# Shaping a minibinder against an acetyltransferase family protein

The target is an acetyltransferase family protein with the sequence: MEFEKSENRFYKNNEEGKMIAEVTYVPAGDTKVILDHTFVDPSLRGQGIAGQLVKRVVDEMRVEGKKIVPLCPFAKAEFDRKPEYKDIEA

The starting minibinder has the sequence: SAEEERRHEALRNLRRAMVLIMIAQGMPPPPLPDFQPGGGPEEARRLARVMEDFLRRAAAQPGANRALVADLRRNIRLFRRVFLGEQ

Computed backbone of the complex, before any changes:
């Protein structure tokens, strides 16, 4: 799924304009961000969308040279289970 | 719906208010339950209590940021209103 980008945020709206997916993060100094919120519409759960949201933040922070504090419970679980995220965890 | 949007916004703003204190005051995150905007009243009470405990600790720190503490307090009240019908 491709997400729209805004300041410290990735999201997706459905065709009716309803937001169905969102991830946000808060800059913490110049070197890291706190990933504080993930949301996926309940009707879309089980399709891996929350994992795609977390990955989108990971990909962005690799480009920006920043690390991530996975505060959101889903994101924390993703970082705990995926060894490829260990190098970017703050 | 308008109610779903109010719930989503209240939850997002609550978490953000807590994070801003974490950054400003160097506090670790509290143990956050996995709570979603469609969550029920018992789950909402648990999250509110976690945030109230965090608020108490944040307010007690020497040099606490009064504006951020007030913001978190306001957002906890809004969260309780939206999810629990409280004033």
């Amino acid at each position: 799924m491709e997400f729209e980008k805004s300041e410290n945020r990735f999201y997706k709206n459905n065709e009716e304009g309803k937001m169905i997916a969102e991830v946000t993060y808060v800059p913490a100094g110049d070197t890291k961000v706190i990933l504080d919120h993930t949301f996926v519409d309940p009707s879309l759960r089980g399709q891996g969308i929350a994992g795609q949201l977390v990955k989108r933040v990971v990909d962005e922070m690799r480009v920006e040279g920043k690390k991530i504090v996975p505060l959101c419970p889903f994101a924390k679980a993703e970082f705990d289970r995926k060894p490829e995220y260990k190098d970017i965890e703050a | 719906s308008a109610e779903e949007e109010r719930r989503h916004e209240a939850l997002r703003n609550l978490r953000r208010a807590m994070v801003l204190i974490m950054i400003a005051q160097g506090m670790p995150p509290p143990p956050l339950p996995d709570f979603q905007p469609g969550g029920g009243p018992e789950e909402a009470r648990r999250l509110a209590r976690v945030m109230e405990d965090f608020l108490r600790r944040a307010a007690a720190q020497p040099g606490a940021n009064r504006a951020l503490v007030a913001d978190l307090r306001r957002n906890i009240r809004l969260f309780r209103r939206v999810f629990l019908g409280e004033q």

All structures and binding outcomes described here come from computation, not measurement.

## Helix 1 and the target's strands

Trial 1 changes the binder by L20→Q in helix 1 and R46→E in helix 2. Computationally, this variant binds favorably compared with the starting design. Binder L20 only grazes target V26, Q20 has no lasting partner, and position 46 has none before or after. Elsewhere, binder R12 gains packing against target E22, while binder H8 loses its hydrogen bond to that glutamate and binder I23 leaves target V26. These shifts do not clearly explain the gain. Both changes are carried forward into the incumbent, the best design so far.

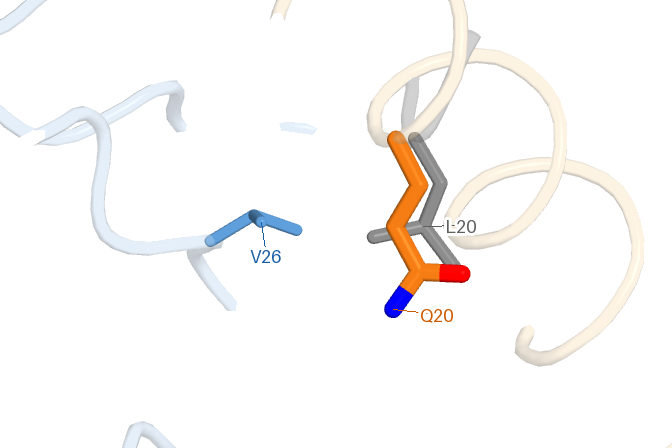
The L20→Q change near target V26, with the old side chain in gray, the new one in orange and the target in blue. Dashes in these pictures mark polar contacts in a single prediction; the description keeps to bonds found in a majority of the models.

Trial 2 combines H8→R in helix 1 with P31→E in the following loop. According to the prediction, the pair makes the binder far worse at holding the target. R8 rests on target M19 and F39 as histidine does, and neither residue at 31 engages the target. However, target H37 loses its packing with binder L11 and its hydrogen bond with binder R15, which suggests a disturbed fit farther along the helix.

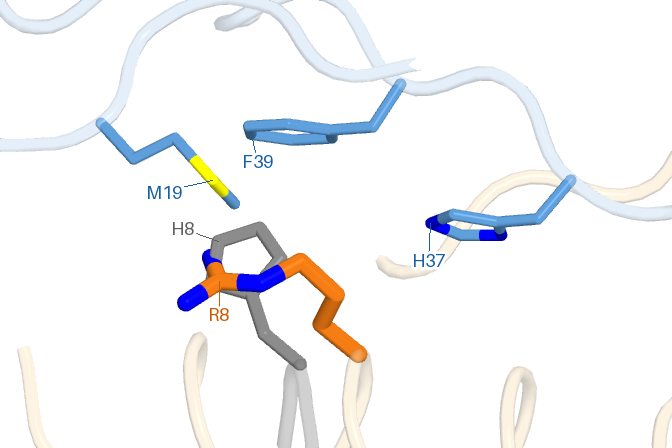
The H8→R change with target M19, H37 and F39.

Trial 3 introduces E4→K and R15→Q, both in helix 1. Against the target, the variant is predicted to perform far worse than the incumbent. In the incumbent, E4 forms a salt bridge with target K18, and R15 hydrogen-bonds to target H37. The variant cannot be placed reliably, so its contacts are unknown, although a lysine facing K18 would plausibly turn attraction into repulsion.

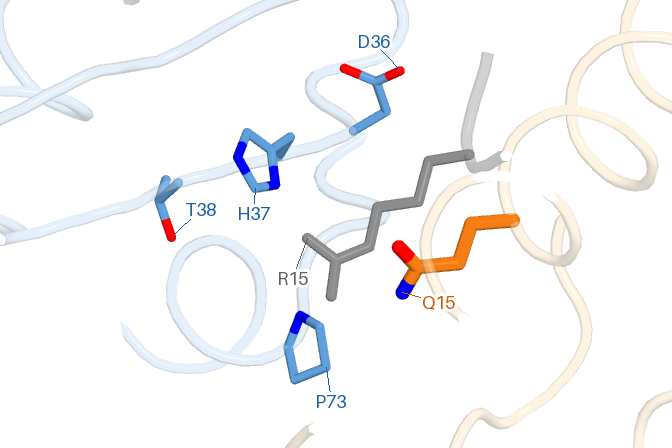
The R15→Q change with target D36, H37, T38 and P73.

Trial 4 alters the same positions with E4→L and R15→G. Once these are introduced, modelled binding becomes much weaker. L4 lies against target K18 but cannot pair with its charge. G15 gives up the hydrogen bond to target H37 and merely brushes target D36. Either lost polar interaction could matter, as could glycine's tendency to destabilize a helix.

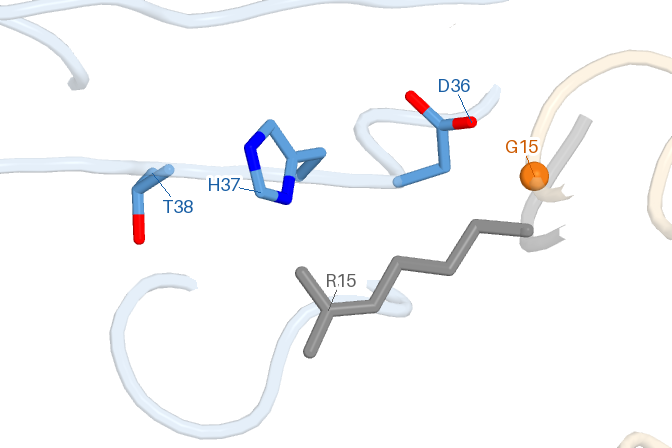
The R15→G change with target D36, H37 and T38.

Trial 5 pairs H8→R with V19→I, also in helix 1. Computed binding compares very unfavorably with the incumbent's. Here R8 loses hold of target M19 and F39. I19 keeps valine's contacts with target V26, I34 and D36 and also reaches target L71. Binder R15 trades its hydrogen bond with target H37 for a salt bridge with target D36, but the new contacts apparently do not repay the losses.

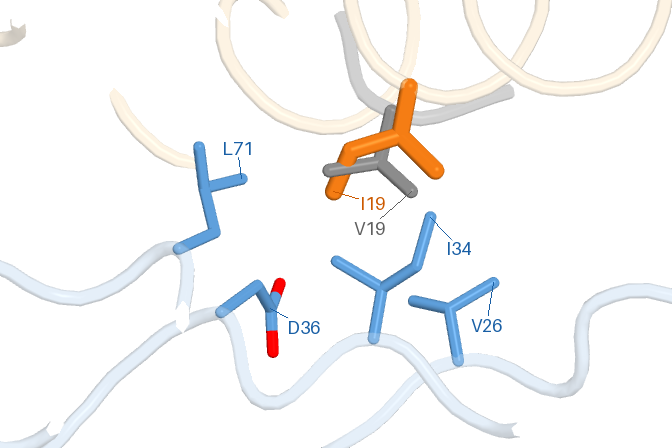
The V19→I change with target V26, I34, D36 and L71.

Trial 6 makes R15→N in helix 1 and Q36→D in the loop. The prediction is that they leave the binder worse at holding the target. The new aspartate forms a salt bridge with target R45, whereas glutamine only skims target T38 and F39. N15, however, hardly reaches target H37 and loses the hydrogen bond. Asparagine may be too short to stand in for arginine.

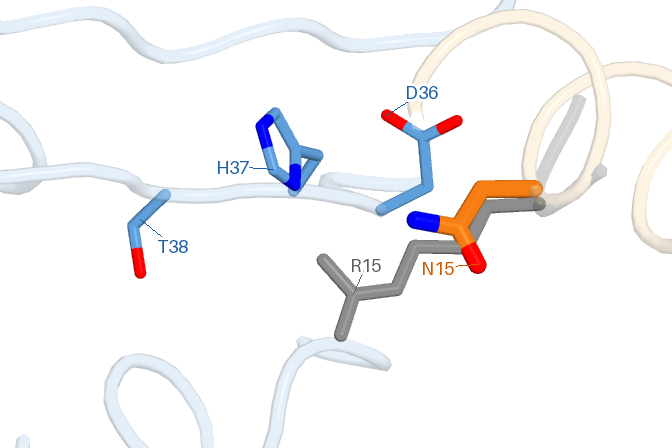
The R15→N change with target D36, H37 and T38.

Trial 7 tests H8→V alone. The variant's predicted performance is worse than the incumbent's. Valine keeps target F39 but loses target M19, and packing also loosens at binder L11, R12 and V19. Histidine's flat ring probably spans the two target side chains better than a short, branched group does.

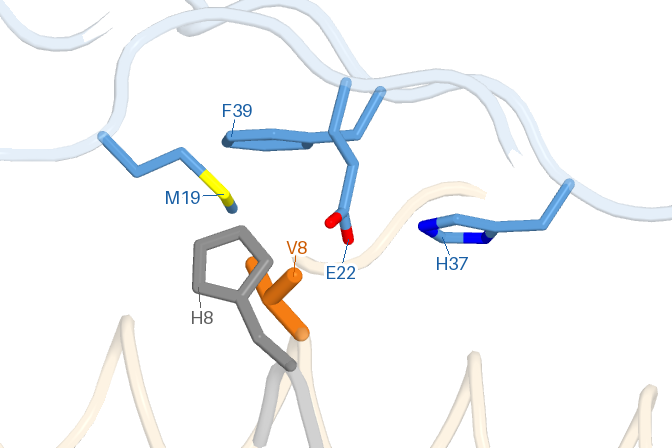
The H8→V change with target M19, E22, H37 and F39.

## The loop and the middle of helix 1

Trial 8 introduces G26→R in the loop and R66→P in helix 3. With these in place, the design is expected to bind more tightly. Neither position makes a lasting target contact before or after, but binder R16 gains a backbone hydrogen bond with target D36. The effect is presumably indirect and cannot be assigned to either change alone. Both pass into the new incumbent.

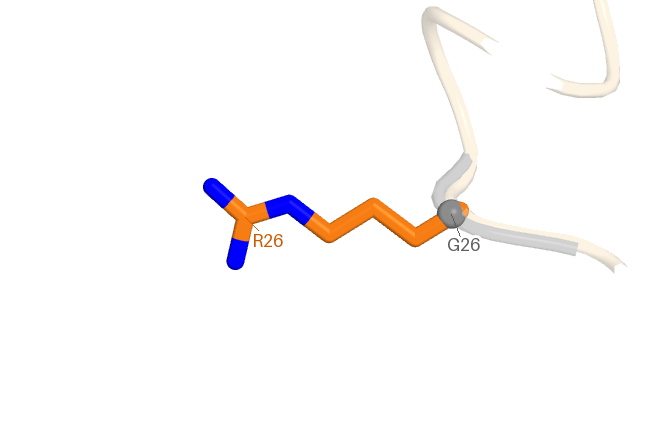
The G26→R change, with no target residue near enough to be drawn.

Trial 9 makes R12→E and R16→Y in helix 1. Computationally, this binder fares far less favorably than the incumbent. R12 ordinarily packs against target T24 and forms a salt bridge with target E22, despite the nearby positive charge of target R9. Binder R16 contacts target V26 and D36. No dependable bound arrangement emerges for the variant. Repulsion between the new glutamate and target E22 is a reasonable suspect, though the tyrosine may contribute.

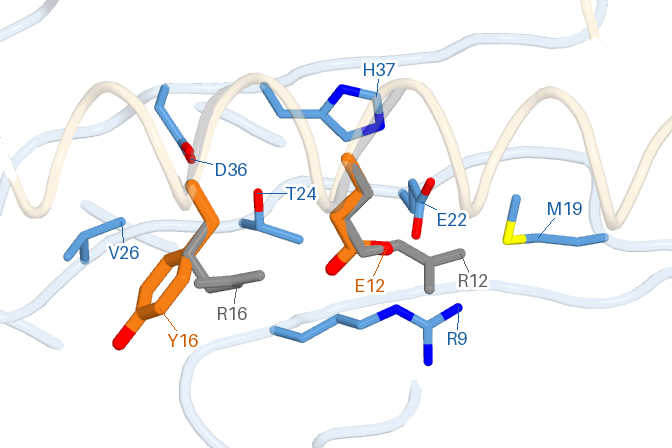
The R12→E and R16→Y changes laid onto the incumbent's pose, with target R9, E22, T24, V26 and D36 among the residues drawn.

Trial 10 tests G38→E in the loop. According to the prediction, it makes the binder better at holding the target. Glycine has no stable partner, whereas glutamate lies against target P42 and forms a salt bridge with target R45. Its methylene groups and terminal negative charge appear well matched to a proline ring near an arginine. The change is kept in the new incumbent.

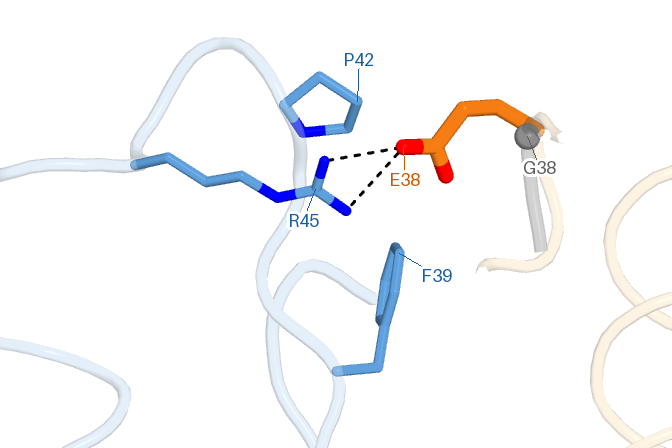
The G38→E change with target F39, P42 and R45.

Trial 11 tests R16→M in helix 1. In the model, the variant performs far worse than the incumbent. Methionine preserves the packing against target V26, but the backbone hydrogen bond with target D36 disappears. Binder H8 also leaves target M19, and binder L11 leaves target H37. Since this change stands alone, arginine seems to supply something that a long nonpolar side chain cannot.

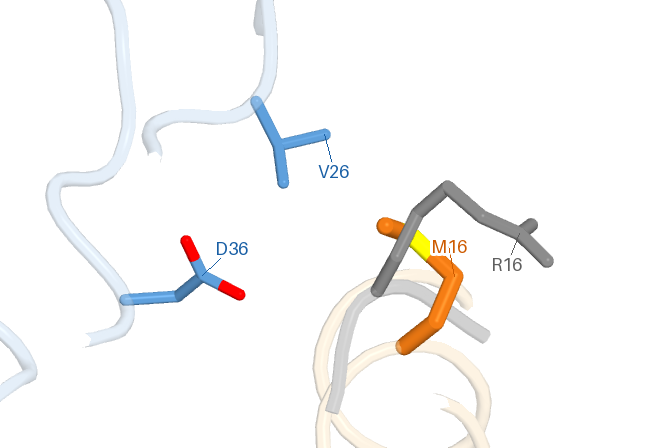
The R16→M change with target V26 and D36.

Trial 12 combines R15→H in helix 1 with P37→T in the loop. Once both are introduced, predicted binding weakens. H15 retains a hydrogen bond to target H37 and adds one to the backbone of target D36. T37 scarcely meets target F39, against which proline packs. Losing that ring-to-ring contact may be the cost, but the two changes cannot be separated.

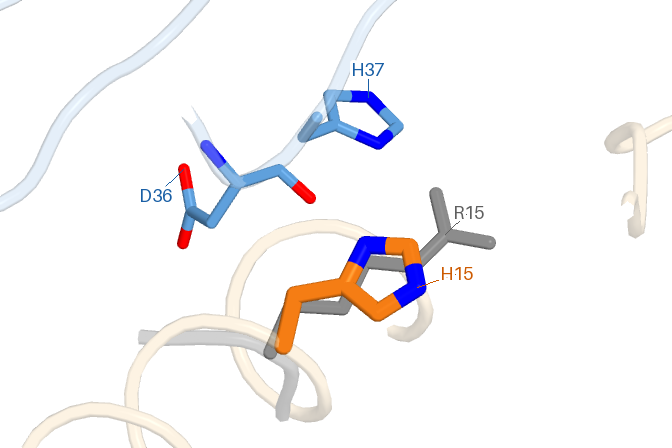
The R15→H change with target D36 and H37.

## The nonpolar surface around target L71 and I34

Trial 13 makes M22→A in helix 1 and L32→V in the loop. Computationally, the variant binds comparably to the incumbent, which stays in place. Both original side chains rest on target L71. A22 has no persistent contact, and V32 only grazes target P73. This packing against L71 therefore appears dispensable, at least in this combination.

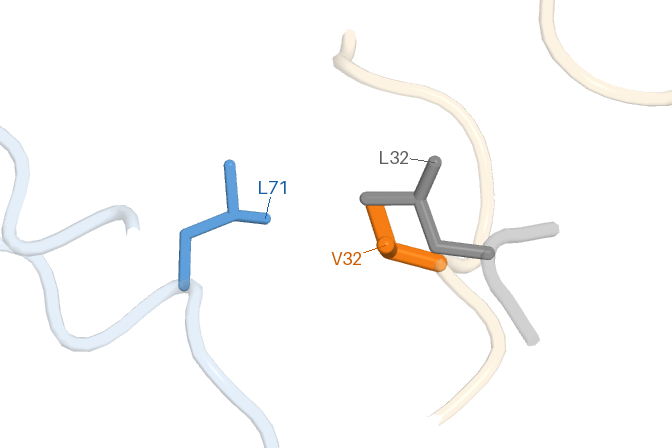
The L32→V change with target L71.

Trial 14 introduces L32→F and Q36→F in the loop. The prediction has the binder holding the target far less well. F32 loses target L71, and F36 keeps only a glancing contact with target R45. In helix 1, L11 parts from target H37, while R16 and V19 lose their hydrogen bond and packing, respectively, with target D36. The bulky rings may alter how the helix sits.

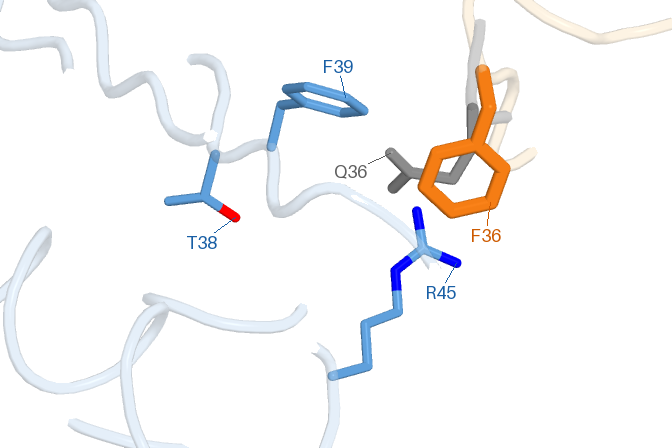
The Q36→F change with target T38, F39 and R45.

Trial 15 pairs V19→I with E46→R, which restores the starting residue in helix 2. Against the target, computed performance falls far below the incumbent's. I19 again adds target L71, and position 46 still has no partner. Binder R16 loses its interactions with target V26 and D36, and binder L11 leaves target H37. Both I19 variants fare poorly, so the extra methyl group may displace the helix, although neither isolates it.

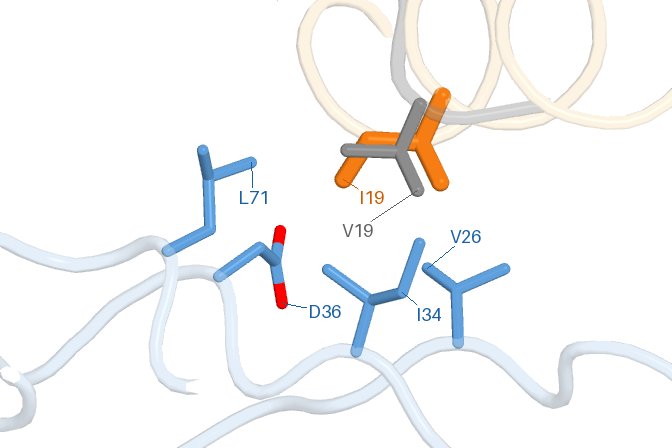
The V19→I change with target V26, I34, D36 and L71.

Trial 16 tests L32→I alone. With this change, the design becomes a weaker binder in the model. Isoleucine loses target L71, but so does valine in trial 13 without a net penalty. The likelier cause lies in helix 1, where L11, R16 and V19 lose the same interactions as in trial 14. The contacts do not reveal how the loop transmits this effect.

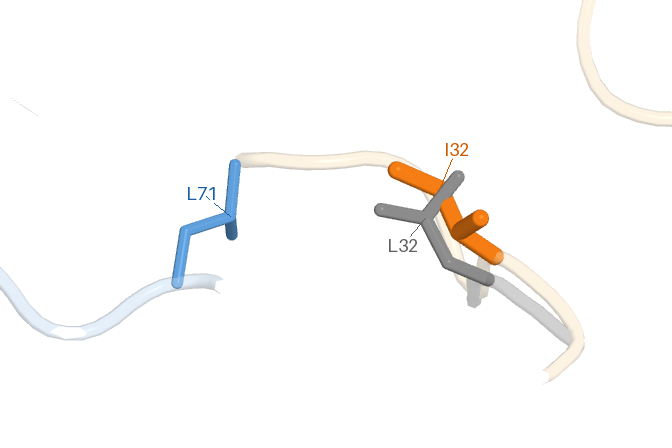
The L32→I change with target L71.

Trial 17 makes I23→Y in helix 1 and P37→F in the loop. According to the prediction, they make the binder much worse at holding the target. Y23 keeps target A28 but loses target I34, while F37 meets target F39 as proline does. The hydrogen bonds from binder R15 and R16 to target H37 and D36 disappear, suggesting that one or both larger side chains unseat the helix.

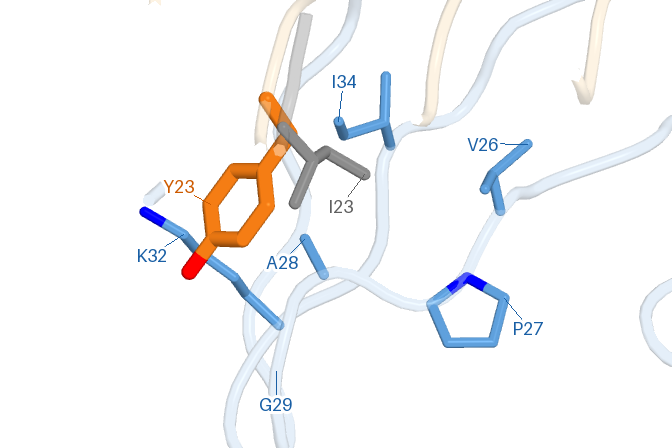
The I23→Y change with target V26, P27, A28, G29, K32 and I34.

## The interface as a whole

The best design is the incumbent from trial 10, carrying L20→Q, G26→R, G38→E, R46→E and R66→P. It is predicted to bind far better than the starting design, with a confidently modelled interface.

Its sequence is: SAEEERRHEALRNLRRAMVQIMIAQRMPPPPLPDFQPEGGPEEARELARVMEDFLRRAAAQPGANPALVADLRRNIRLFRRVFLGEQ

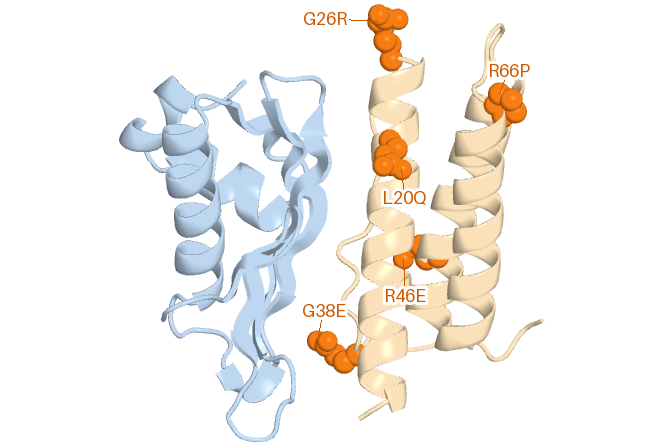
The final complex, with the target in pale blue, the binder in pale orange and side chains that differ from the start as orange spheres.

The predictions favor a binder whose first helix lays polar and then nonpolar side chains across the target's strands. In the polar stretch, they favor an acid at position 4 for target K18, histidine at 8 for target M19 and F39, and arginines at 12, 15 and 16 for target E22, H37 and D36, respectively. Single changes support the choices at 8 and 16, while the others rest on paired changes. Modest aliphatic side chains complete the helix's binding face: binder L11 meets target H37, and binder V19 and I23 cover target V26, A28 and I34.

In the binder's loop, the clearest predicted gain is glutamate at 38, facing target P42 and R45. Proline at 37 appears to suit target F39, and leucine is preferred to isoleucine at 32, although its contact with target L71 seems negotiable.

The predictions disfavor variants with reversed charges at 4 or 12, shorter side chains at 15, or added bulk at 19, 23 or 32. They also caution against judging a change by its new contacts alone, since a salt bridge from binder R15 to target D36 appears only in much poorer variants. The favored designs add contacts while leaving helix 1 seated against target D36 and H37.